The target was small ribosomal subunit protein uS19 from Thermosipho africanus.

Target sequence: MGRSTKKGPYVDPKLLKKIRQLNEAGEKKIIKTWSRASMIVPEMVGHTIAVYNGLKHIPVYITENMVGHRLGEFSFTRRFGGHADKSASKGQVKK

Starting antibody Fv, numbered sequentially along each chain: VH: EVQLVESGGGLVQPGRSLRLSCAASGFTFSKYAMNWVRQAPGKGLEWVSGIDRNGDSTSYADSVQGRFTISRDNGKNSLYLQMNSLRAEDTALYFCAKRVYATGSGLFLGVWGQGTMVTVSS VL: QSELTQPRSVSGSPGQSVTISCTGSSSDVVSLNFVHWYQQHPGKAPKLLISGVTNRASGVPDRFSGSKSGNTASLTISGLQAEDEADYYCQSDDVFYPRLVFGTGTDVTVL

Structure prediction before any mutation:
């Protein structure tokens, strides 16, 4: 089994900049992102981030228990031509 | 220090209009979102309206949507609430408040003015 | 109207503890991720007491504490003092929009 040698967790700099600007101003807007690989950091908690799933941007409400996960984990791809997994839309995470 | 001072309240008849002002000092006003919150006599707090730092995005409680307009003049460090078609149920003490975010705390109202009283009565 | 329900009033004798509950209606538009508490004495503006469920504002005594369990946040005042007689409001935010939601308010009486 291989090990990752990457430095620190990845967060898209453009996304993080937008989050920090909103926080500095005390503002809240739904933020679209394509960055499924970005790690969820504490500054994002309480925001709704619309994360691209290959077809559309899925709104994801960020909770404290999501910190350390990646945004793409909560923006499910459509697999069956039917229902998306309901767990992602409420910002609740179960492993 | 950081201050918010409301003005423009008074006694008005139903159906009339009134404009509230809030003068800000002690911080860079143009960098922060602002809110109006009201409190009817003997009642609880009710969020009324919010505006982003540039005035590009505004929001309103359902009870005032279409009648009230929030605005700001960053050159004058002032927040405004234009209140049209006033009703008796708009009678309240109106507070100006500064939005704050803190990591680990989220969004809250960190600085409040002392309020200006609006009475809508025949 | 309000989606955060508090008891109308609570009372206690000096030195006792009182707890004020703040219960969400389980709506998907109101978040209990962060809950804030404000104290309001008669004729005064509200004052921030606790932010982010547990974080006391500057100058707030440690007899004020916050907690959350499930769909309910709580403010506890231990060692109740006469100056704690006031109205208390919880506040949370909308999940999507820059809208604030206040609790119904609780009148604390010191007997």

All structures and binding effects described here were predicted by computation, not measured in a laboratory.

## Round 1: heavy-chain Y101W

Heavy-chain Y101W, in CDR-H3, was compared with the starting design, and the predicted advantage in binding went to the variant. Tyr101 had rested against target Asn23 and hydrogen-bonded to the backbone of target Glu43. Tryptophan gave up that bond but lay against both residues and also reached target His47. Its broader ring probably covered this surface better, outweighing the loss of a salt bridge between heavy-chain Asp52 and target Lys29. The variant became the running best.

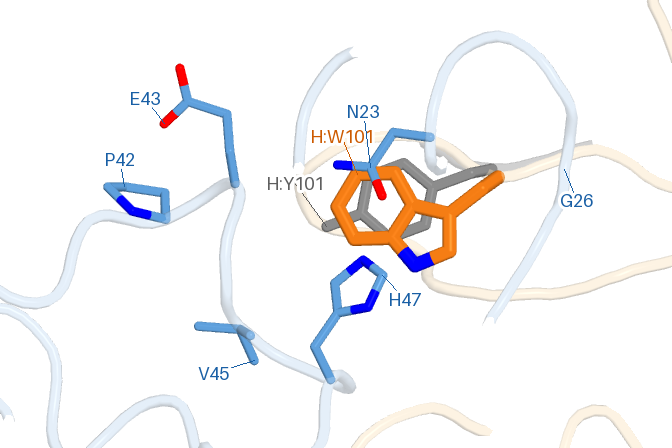
Heavy-chain Y101W, with the old side chain in gray, the new one in orange, and target residues including Asn23, Glu43 and His47 in blue. Each close-up shows one of several predicted models, with close polar atoms joined by dashes; the text follows the consensus of the predictions, so the two can differ.

## Round 2: light-chain F96Y

The light-chain F96Y variant, built from the running best, was predicted to bind neither more strongly nor more weakly. Either ring at this CDR-L3 position touched target Ile30 and Thr48, and the added hydroxyl found no hydrogen-bond partner on the target. Phe96 was retained.

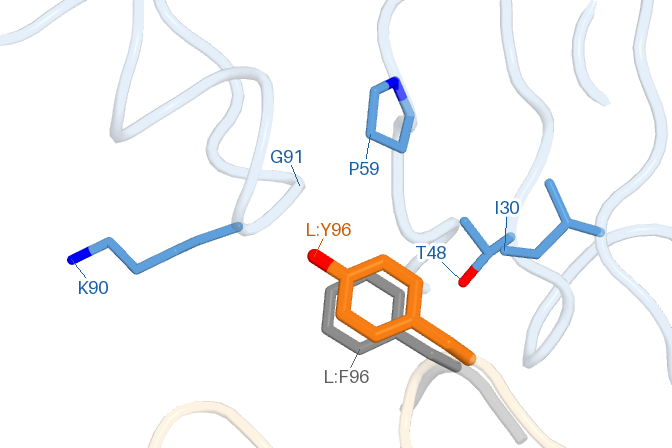
Light-chain F96Y near target Ile30, Thr48 and Pro59.

## Round 3: heavy-chain R99S and light-chain V95K

Together, heavy-chain R99S and light-chain V95K left the modelled hold on the target tighter than that of the running best. In CDR-H3, Ser99 touched target Gly26 and hydrogen-bonded to its backbone, as arginine had. In CDR-L3, Lys95 kept valine's backbone hydrogen bond to target Thr48 and its contact with target Tyr61.

Elsewhere, heavy-chain Asp52 regained its salt bridge with target Lys29, while light-chain Phe96 lost contact with target Ile30. The unchanged local contacts did not explain the gain, and neither substitution could be credited alone. Both were carried forward.

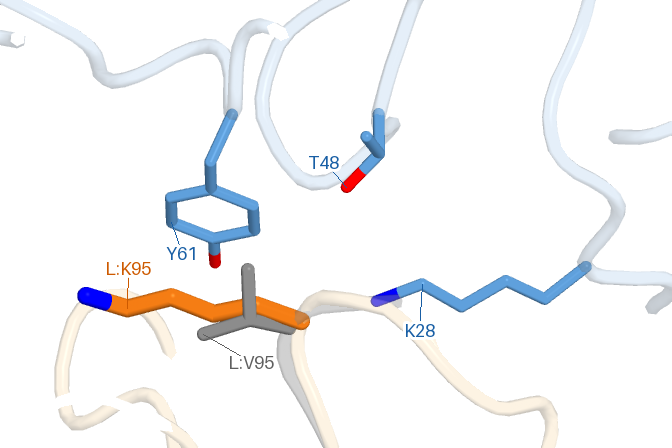
Light-chain V95K near target Lys28, Thr48 and Tyr61.

## Round 4: heavy-chain W101N

In terms of predicted binding, heavy-chain W101N was a step backward. In the running best, Trp101 now hydrogen-bonded to target Asn23 and lay against target Asn23, Lys28, Gly46 and His47. Asparagine preserved the interactions with Asn23 and touched target Gly26, but lost the rest of the patch. Although new contacts formed elsewhere, heavy-chain Asp52 again lost its salt bridge. A small amide could apparently reproduce the indole's hydrogen bond but not its breadth, and Trp101 stayed.

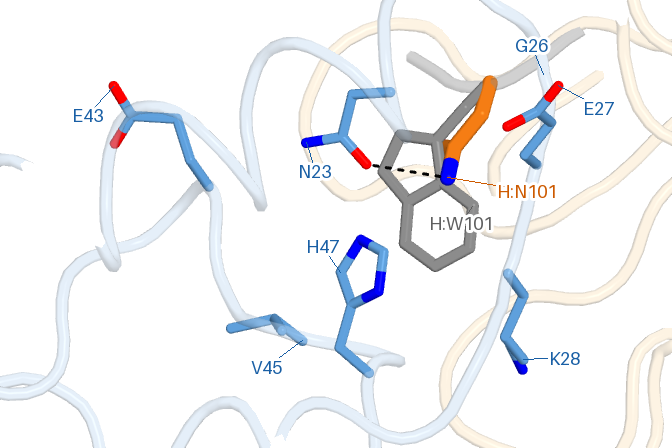
Heavy-chain W101N near target Asn23, Gly26, Lys28 and His47.

## Round 5: heavy-chain W101I

Heavy-chain W101I greatly weakened computed binding relative to the running best. Isoleucine touched target Asn23, Gly26 and Glu27, but made no hydrogen bond to Asn23 and missed target Lys28, Gly46 and His47. Light-chain Ser31 also lost its interactions with target Tyr61. Hydrophobicity alone thus seemed insufficient: the branched side chain offered neither a broad, flat face nor a hydrogen-bond donor, which may explain why it cost more than asparagine. Trp101 was kept.

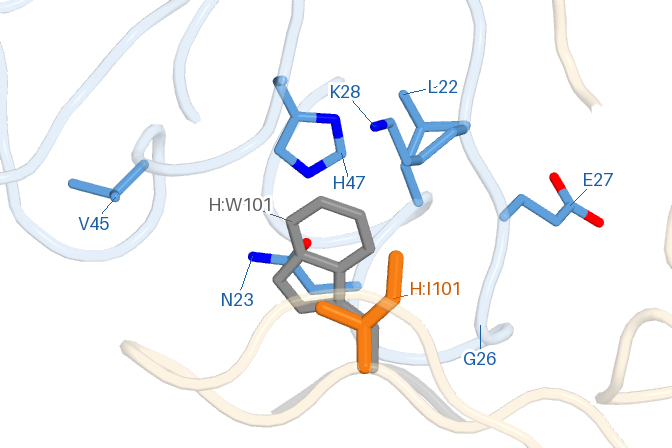
Heavy-chain W101I near target Asn23, Gly26, Glu27 and His47.

## Round 6: light-chain N33E

When light-chain N33E was set against the running best, the variant had a slight advantage in predicted binding. Asn33, in CDR-L1, had touched only target Tyr61. Glutamate kept that contact, extended to target Val45 and Thr63, and hydrogen-bonded to the backbone of target Glu64. The longer reach plausibly helped, even though it brought a negative charge close to that of Glu64. Heavy-chain Tyr32 meanwhile drew back from target Ala25. Glu33 joined the running best.

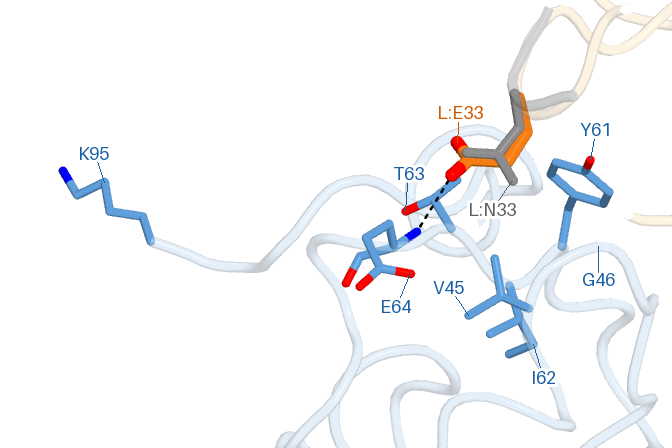
Light-chain N33E near target Val45, Tyr61, Thr63 and Glu64.

## Round 7: light-chain F96D

Built from the new running best, the light-chain F96D variant was modelled as neither a stronger nor a weaker binder. Phe96 had leaned on target Thr48 and Pro59, whereas aspartate hydrogen-bonded to Thr48 and touched target Ile30. The salt bridge of heavy-chain Asp52 disappeared. A polar contact may have compensated for the missing ring, but the substitution was not adopted.

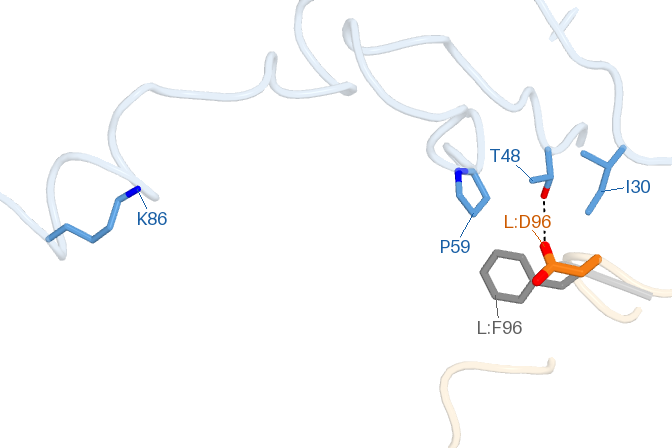
Light-chain F96D near target Ile30, Thr48 and Pro59.

## Round 8: heavy-chain R53V

Heavy-chain R53V left the predicted hold on the target about as it was in the running best. Arg53, in CDR-H2, had formed a salt bridge with target Glu27. Valine lost this but kept the backbone hydrogen bond to Glu27 and still nestled against target Ala25 and Glu27. The charge pair apparently added little, as often happens when water competes for both partners. Arg53 remained.

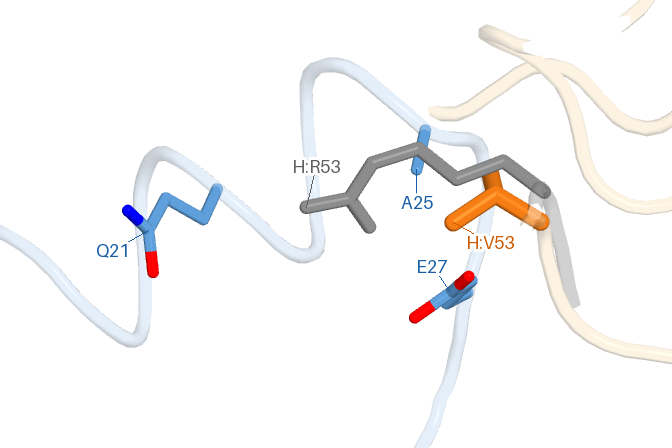
Heavy-chain R53V near target Gln21, Ala25 and Glu27.

## Round 9: light-chain S31A and E33Q

In computed binding, light-chain S31A with E33Q was neither a gain nor a loss relative to the running best. Within CDR-L1, Ala31 still touched target Tyr61 but lacked serine's hydrogen bond to it. Gln33 reproduced glutamate's contacts, including the bond to the backbone of target Glu64, without the opposition of like charges. This suggested that reach mattered more than charge at position 33, although the two substitutions could have offset each other. Neither was kept.

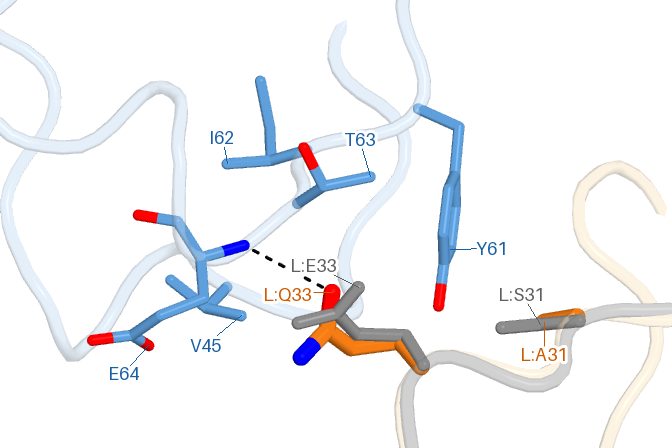
Light-chain S31A and E33Q near target Val45, Tyr61, Thr63 and Glu64.

## Round 10: heavy-chain Y32F

Heavy-chain Y32F had no appreciable effect on predicted binding. Tyr32, in CDR-H1, had only grazed target Glu24 and Ala25, and phenylalanine settled more closely against Ala25. Elsewhere, light-chain Lys95 came near the like charge of target Lys90. The hydroxyl appeared dispensable, but the running best was unchanged.

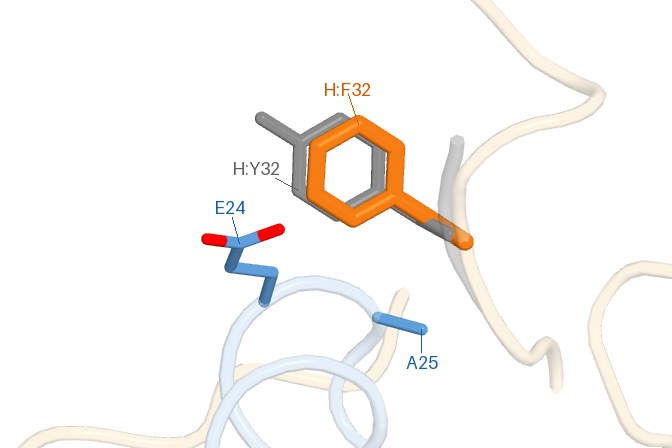
Heavy-chain Y32F near target Glu24 and Ala25.

## Round 11: heavy-chain T103H and light-chain F34Y

Heavy-chain T103H with light-chain F34Y tied with the running best in modelled binding. Thr103, in CDR-H3, had rested on target Pro42, which histidine merely brushed. In CDR-L1, Tyr34 kept phenylalanine's contact with target Val45 but not with Gly46. A new hydrogen bond from light-chain Asp28 to target Gln92 may have balanced these small losses. Neither substitution was carried forward.

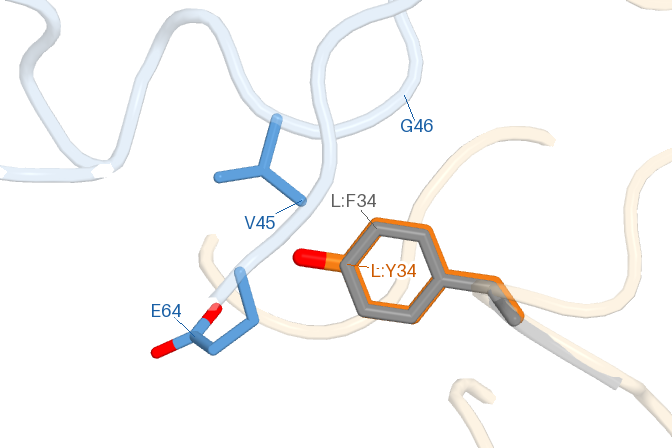
Light-chain F34Y near target Val45, Gly46 and Glu64.

## Round 12: heavy-chain Y32Q and T103H

The variant with heavy-chain Y32Q and T103H was expected to bind about as strongly as the running best from which it was built. Where tyrosine had made only glancing contact, Gln32 hydrogen-bonded to the backbone of target Glu24 and lay against target Ala25. His103 lost threonine's contact with target Pro42 and found no lasting replacement. The effects may have cancelled, or both may have been small. Tyr32 and Thr103 stayed.

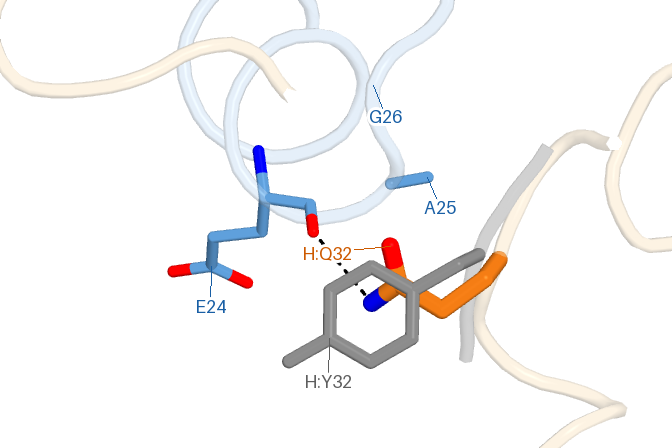
Heavy-chain Y32Q near target Glu24, Ala25 and Gly26.

## Round 13: heavy-chain D52N

Heavy-chain D52N left the computed grip on the target much as it was. Asp52, in CDR-H2, had formed a salt bridge with target Lys29 while sitting close to the negative charge of target Glu27. Asparagine touched only Glu27. Removing the charge probably removed an attraction and a repulsion together. Heavy-chain Arg53 also gained a hydrogen bond to the backbone of target Gln21. The running best kept Asp52.

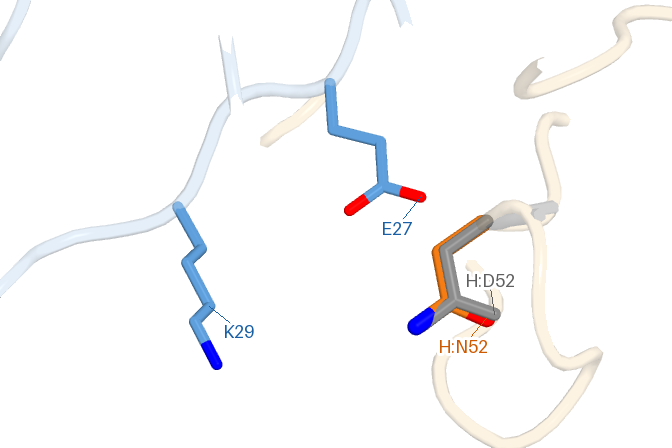
Heavy-chain D52N near target Glu27 and Lys29.

## Round 14: heavy-chain D52N and S99A

For predicted binding, heavy-chain D52N with S99A was neither an advance on the running best nor a retreat. Asn52 again kept contact with target Glu27 and lost Lys29. Ala99 still touched target Gly26 but could not make serine's hydrogen bond to its backbone. Since D52N alone had been neutral, that bond seemed to contribute little, at least alongside Asn52. Neither substitution was adopted.

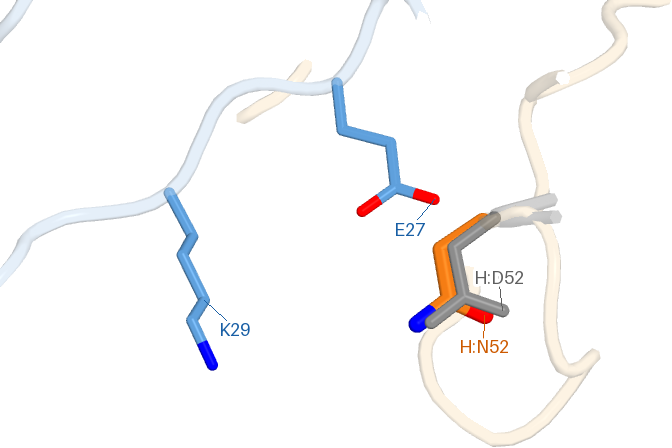
Heavy-chain D52N in the paired variant, near target Glu27 and Lys29.

## The final design and the target's preferences

The best design overall was the one from round 6, carrying heavy-chain R99S and Y101W with light-chain N33E and V95K. It was predicted to bind far better than the starting design, and its interface was modelled with confidence.

Final sequence: VH: EVQLVESGGGLVQPGRSLRLSCAASGFTFSKYAMNWVRQAPGKGLEWVSGIDRNGDSTSYADSVQGRFTISRDNGKNSLYLQMNSLRAEDTALYFCAKSVWATGSGLFLGVWGQGTMVTVSS VL: QSELTQPRSVSGSPGQSVTISCTGSSSDVVSLEFVHWYQQHPGKAPKLLISGVTNRASGVPDRFSGSKSGNTASLTISGLQAEDEADYYCQSDDKFYPRLVFGTGTDVTVL

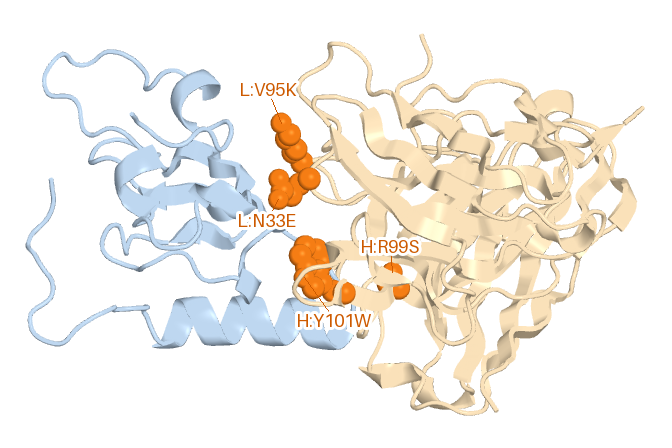
The final complex, with the target in pale blue, the binder in pale orange, and side chains that differ from the start as orange spheres.

The predictions most clearly favored tryptophan at heavy-chain position 101, where a broad ring with a hydrogen-bond donor spanned target Asn23, Lys28, Gly46 and His47. They mildly favored a longer polar side chain at light-chain position 33, reaching from target Tyr61 to the backbone of Glu64. Heavy-chain Ser99 and light-chain Lys95 were favored as a pair, with alanine apparently tolerated in place of the serine.

The modelled interface also included backbone hydrogen bonds from heavy-chain Ala33 to target Ala25 and from light-chain Asp94 to target Lys28, plus a salt bridge between light-chain Asp93 and that lysine, although these binder positions were never varied. Heavy-chain positions 32, 52, 53 and 103 and light-chain positions 31, 34 and 96 accepted the substitutions tried, some only tested in pairs, and an individual salt bridge or hydrogen bond was a poor guide to the outcome. What the predictions counselled against was exchanging the ring of heavy-chain Trp101 for a small polar side chain or, above all, a branched aliphatic one.